# Editing an antibody Fv against a bacterial DUF4186 domain-containing protein

The target is a bacterial DUF4186 domain-containing protein: MDDHQLDQRIRRITRAPFRSRFHLRGAELDYVLDRAPETVRAHAEDFIATRLAPAHPPKDGKQTPWKGHPVFLAQHATATCCRTCLQNSHGIAAGHALIEAEQADVVAIICRWIELEAAAAPPRRPSPQPERERRTPQPTLF

The starting Fv, numbered sequentially along each chain: VH: QVQLVQSGAEVKKPGSSVKVSCKASGGTFDDYAISWVRQAPGQGLEWMGGIDLDRGTTNYAQKFQGRVTITADESTSTAYMELSSLRSEDTAVYYCARAAEFFQKMPFWGQGTLVTVSS VL: DIQMTQSPSSLSASVGDRVTITCRASQSILDFLNWYQQKPGKAPKLLIYAADSLESGVPSRFSGSGSGTDFTLTISSLQPEDFATYYCQQTYDAPYTFGQGTKVEIK

Every structure and binding outcome here is a computed prediction, with no experiment behind it.

## Trial 1: VH D30N/F103Q and VL L30N

Let's talk about VH D30N/F103Q with VL L30N. The combination badly hurts predicted binding, so the starting design remains the baseline.

In that baseline, VL Leu30 rests against target His43, Asp46 and Phe47, VH Phe103 leans on target Tyr31, and VH Asp30 has no lasting contact. Two hydrophobic contact residues thus become polar at once. The variant cannot be placed reliably on the target, and we cannot single out one edit.

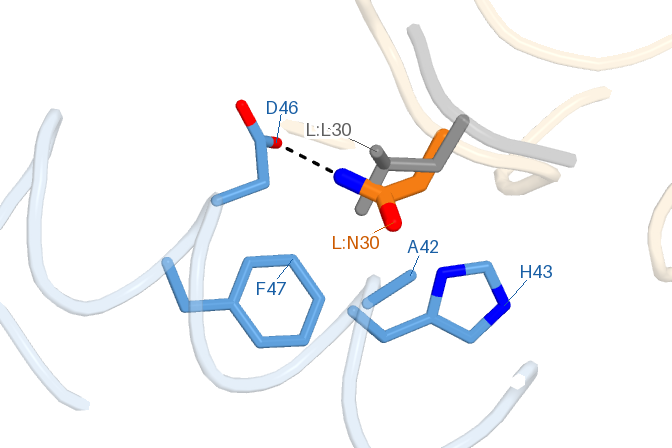
VL L30N beside target Ala42, His43, Asp46 and Phe47, with the old side chain gray, the new one orange and target residues blue. Each close-up shows one of several predicted models, with close polar atoms joined by dashes; the text goes by what most predictions agree on, which may be fewer bonds.

## Trial 2: VL D31L/D93K

If we introduce VL D31L/D93K, what we see is much looser predicted binding, and both edits are dropped.

VL Asp31, in CDR-L1, hydrogen-bonds to target Tyr31 and forms a salt bridge with target Arg35. VL Asp93, in CDR-L3, pairs with target Lys59. Leucine can make neither polar bond, and the new lysine would face a like charge. Either could matter, but the variant yields no trustworthy complex to inspect.

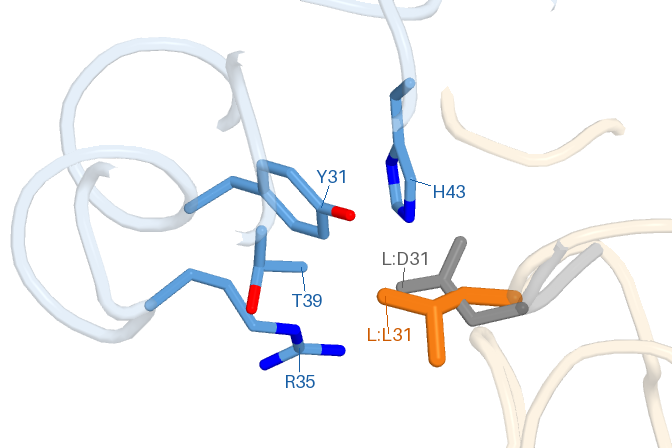
VL D31L, overlaid on the baseline pose, with target Tyr31, Arg35, Thr39 and His43.

## Trial 3: VH A100N/F103Q

Variant VH A100N/F103Q is predicted to be strongly affinity-enhancing and becomes the baseline.

In CDR-H3, position 103 trades its packing against target Tyr31 for a backbone-to-backbone hydrogen bond with target Gly68, while position 100 has no stable contact before or after. The binder also resettles: VH Asp54 meets target Trp66 and forms a salt bridge with target Lys67, which also bonds to the VH Asp31 backbone. The benefit may come from this new seating, though neither edit is isolated. VH F103Q also appears in trial 1, so suspicion there shifts toward its companions.

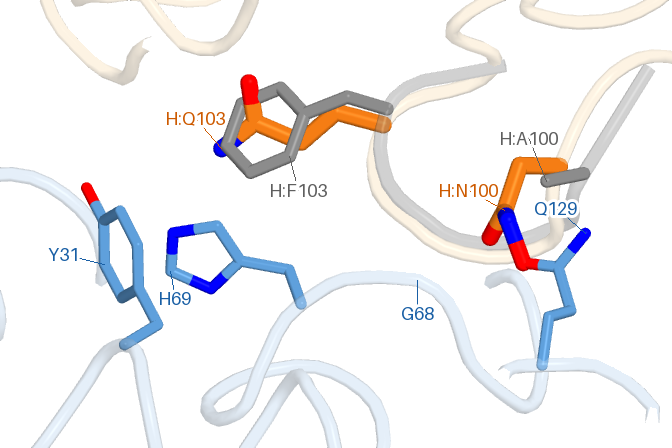
VH A100N/F103Q with target Tyr31, Gly68, His69 and Gln129.

## Trial 4: VH F102I

Following VH F102I, the modelled complex is less stable, and the baseline stands.

VH Phe102 spans target Ala27, Glu28 and Tyr31 on a helix and Gly68 on a loop. Isoleucine keeps the helix contacts but misses the loop, and as the binder moves, VH Asp54 leaves target Trp66. Hydrophobicity alone seems insufficient without the ring's reach.

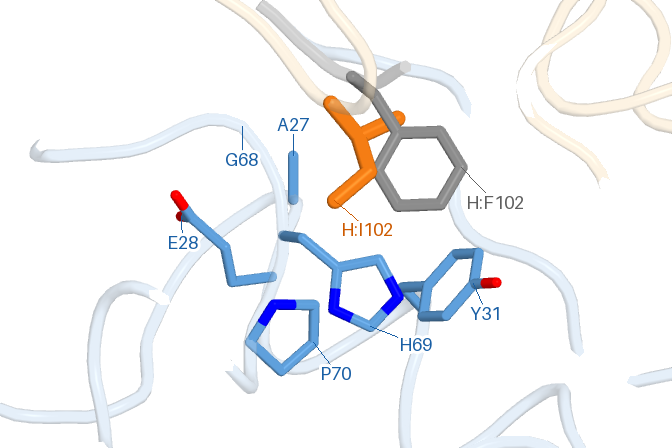
VH F102I with target Ala27, Glu28, Tyr31, Gly68, His69 and Pro70.

## Trial 5: VL S53I

Once VL S53I is introduced, the predicted interaction strengthens, and the edit joins the baseline.

Serine at this CDR-L2 position only grazes target Arg35. Isoleucine brushes both target Tyr31 and Arg35, and the binder's position adjusts. Extra nonpolar surface may help, but such faint contacts do not fully explain the gain.

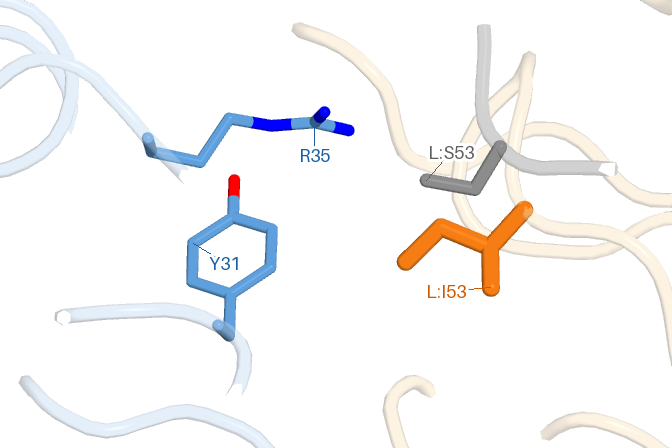
VL S53I with target Tyr31 and Arg35.

## Trial 6: VH E101V

Let's talk about VH E101V. It sharply hurts predicted binding and is discarded.

VH Glu101 hardly reaches target Gly68, whereas valine presses against target Lys67. The binder moves, bringing VL Asp31 against target His43 and costing VL Tyr92 its packing with target Asp46. A branched side chain here may push CDR-H3 into a less favorable arrangement.

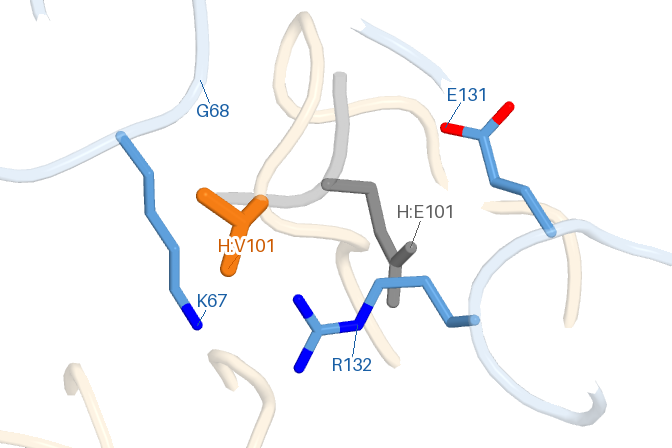
VH E101V with target Lys67, Gly68, Glu131 and Arg132.

## Trial 7: VL F32I

If we introduce VL F32I, predicted binding holds roughly steady. The baseline keeps phenylalanine.

VL Phe32, in CDR-L1, touches target Phe47 and His69. Isoleucine, in a shifted pose, retains only the former. This suggests that nonpolar contact with target Phe47 matters more here than having a ring.

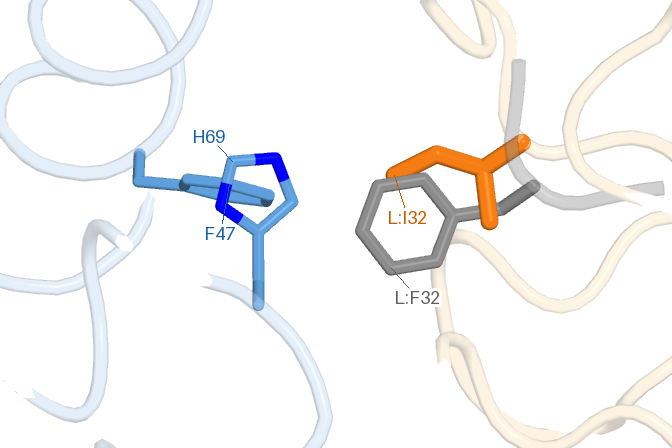
VL F32I with target Phe47 and His69.

## Trial 8: VH E101G/Q104F and VL A94T

Variant VH E101G/Q104F with VL A94T is computed to be affinity-enhancing, and all three edits are carried forward.

Two previously unengaged positions now reach the target: VH Phe104 lies against target Pro65 and Phe72, a nonpolar pair suited to a ring, and VL Thr94 hydrogen-bonds to target Lys59. VH Gly101 makes no lasting contact but may give its loop freedom that valine would not. In the adjusted pose, VH Thr57, Phe102 and Gln103 also meet target Lys62, Pro70 and His69, respectively. The credit belongs to the set.

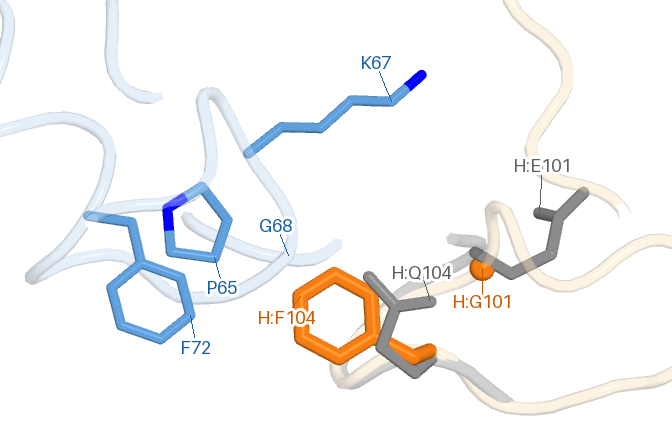
VH E101G/Q104F, with the earlier binder overlaid on the new pose, beside target Pro65, Lys67, Gly68 and Phe72.

## Trial 9: VL D31S/Y92F

Following VL D31S/Y92F, the complex is predicted to be far less stable, so neither edit is kept.

VL Tyr92 hydrogen-bonds to target Asp46 and Thr50, which phenylalanine cannot do without the hydroxyl. Serine at VL position 31 lacks the charge that pairs with target Arg35. Lost polar bonds are a plausible cause, but no dependable pose emerges and the two effects cannot be separated.

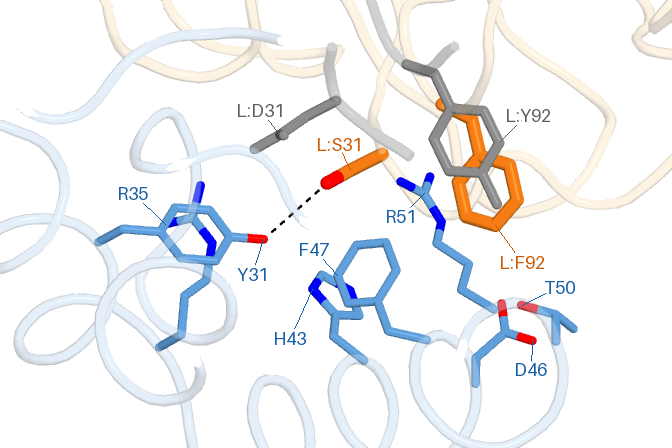
VL D31S/Y92F with target Tyr31, Arg35, His43, Asp46, Phe47, Thr50 and Arg51.

## Trial 10: VH N59T and VL A50D

Once VH N59T and VL A50D are introduced, the modelled interaction weakens greatly. The baseline is unchanged.

VL position 50 swaps a backbone hydrogen bond to target Arg35 for a salt bridge, while VH position 59 loses a glancing contact with target Lys59. As the binder shifts, VH Asp54 leaves target Trp66, and VH Arg55 loses its packing with target Lys62 and its bond to the target Thr64 backbone. These CDR-H2 losses probably outweigh the new salt bridge, whichever edit causes them.

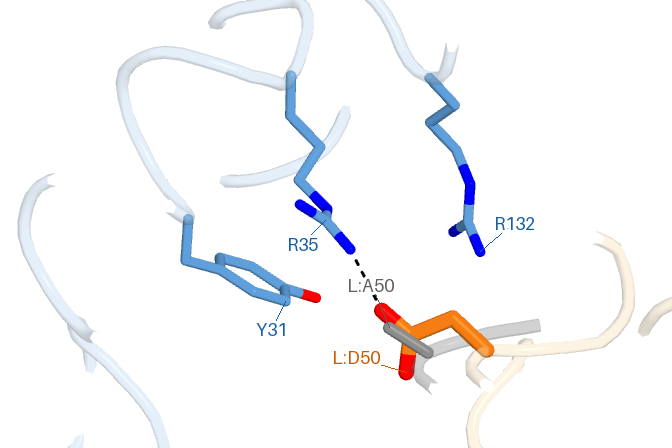
VL A50D with target Tyr31, Arg35 and Arg132.

## Trial 11: VH F102K

Let's talk about VH F102K. It severely hurts predicted binding, and phenylalanine stays.

The ring covers target Ala27, Glu28, Tyr31, Gly68 and Pro70, whereas lysine touches only Glu28, without forming a salt bridge. The CDR-H2 contacts lost in trial 10 disappear again. Together with the isoleucine result, this suggests that a broad ring here anchors the whole pose.

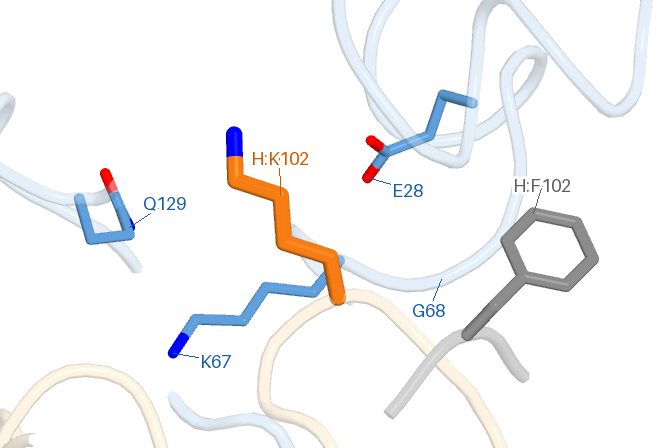
VH F102K, with the earlier binder overlaid on the new pose, beside target Glu28, Lys67, Gly68 and Gln129.

## Trial 12: VL S56W

If we introduce VL S56W, we see about the same predicted binding, and the edit is not adopted.

VL Ser56 has no regular partner. Tryptophan reaches target Gln129 and Pro130, while VH Gln103 loses contact with target His69. The changes may cancel, or the target's proline-rich tail may be too mobile to offer much grip.

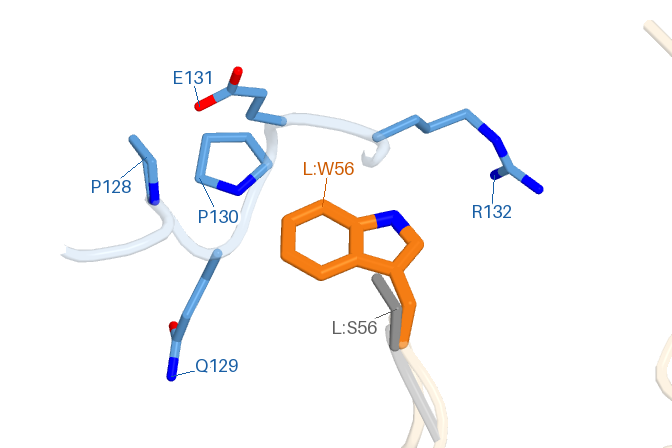
VL S56W, with the earlier binder overlaid on the new pose, beside target Pro128 through Arg132.

## Trial 13: VL L30K

Variant VL L30K is predicted to be strongly affinity-lowering and is set aside.

Lysine keeps leucine's contacts with target His43 and Asp46, even adding a salt bridge to the latter, but it loses target Phe47 and the binder moves. Covering that ring appears more valuable than a charge pair, which must pay for shedding water. The polar asparagine in trial 1 fits this reading.

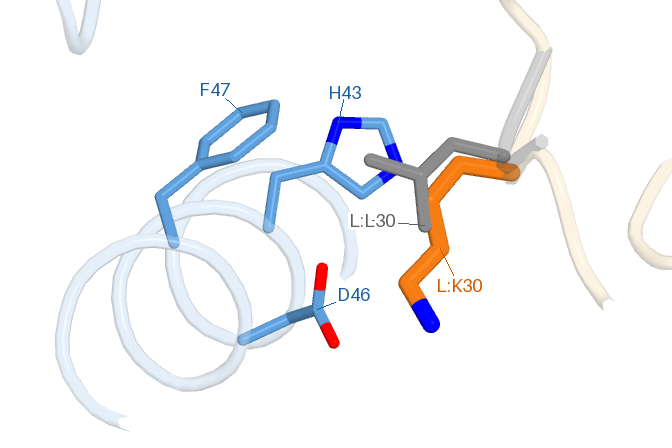
VL L30K with target His43, Asp46 and Phe47.

## Trial 14: VL F32W

Following VL F32W, the computed complex is less stable, so the baseline holds.

Tryptophan keeps target Phe47 and His69, adds target Phe72, and both touches and hydrogen-bonds to target His43. The binder shifts, bringing VH Phe102 against target His69. These added contacts do not explain the decline. Since the smaller isoleucine is tolerated, crowding is one possibility.

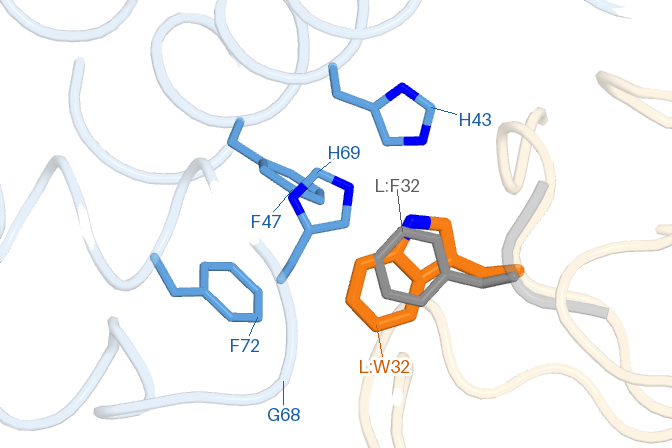
VL F32W with target His43, Phe47, Gly68, His69 and Phe72.

## The design with VH A100N/E101G/F103Q/Q104F and VL S53I/A94T

The best design combines trials 3, 5 and 8. Its interface is modelled with confidence, and it is predicted to bind far better than the start.

Its sequence is: VH: QVQLVQSGAEVKKPGSSVKVSCKASGGTFDDYAISWVRQAPGQGLEWMGGIDLDRGTTNYAQKFQGRVTITADESTSTAYMELSSLRSEDTAVYYCARANGFQFKMPFWGQGTLVTVSS VL: DIQMTQSPSSLSASVGDRVTITCRASQSILDFLNWYQQKPGKAPKLLIYAADILESGVPSRFSGSGSGTDFTLTISSLQPEDFATYYCQQTYDTPYTFGQGTKVEIK

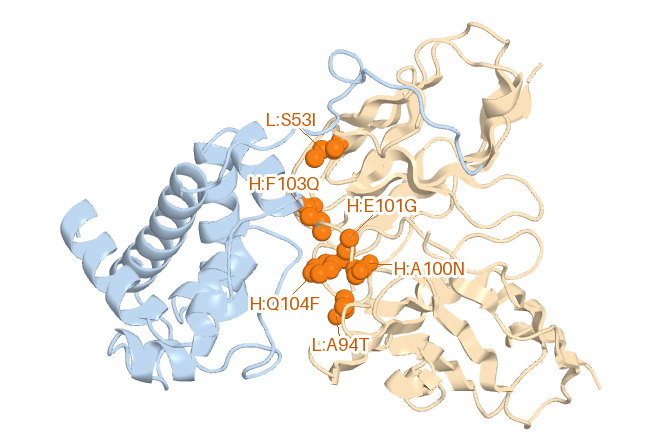
The whole final complex, with the target pale blue, the binder pale orange and side chains that differ from the start as orange spheres.

## What this target wants

The predictions favor an aromatic ring at VH 102, bridging the target's Ala27–Tyr31 stretch and Gly68 loop, and moderately sized hydrophobic residues at VL 30 and 32 against target Phe47. They also favor VL Ile53 and, as sets, VH Asn100 with Gln103, and VH Gly101 and Phe104 with VL Thr94.

Around this core, the preferred models keep acidic VL Asp31 and Asp52 at target Arg35, VL Asp93 at target Lys59, and the VL Tyr92 hydroxyl at target Asp46 and Thr50. VH Asp54 and Arg55 hold the target's Lys62–Trp66 stretch.

The predictions argue against lysine at VH 102 or VL 30, isoleucine at VH 102, valine at VH 101, tryptophan at VL 32, and combined edits that strip VL's polar bonds. They also disfavor a new salt bridge that comes at the expense of existing packing.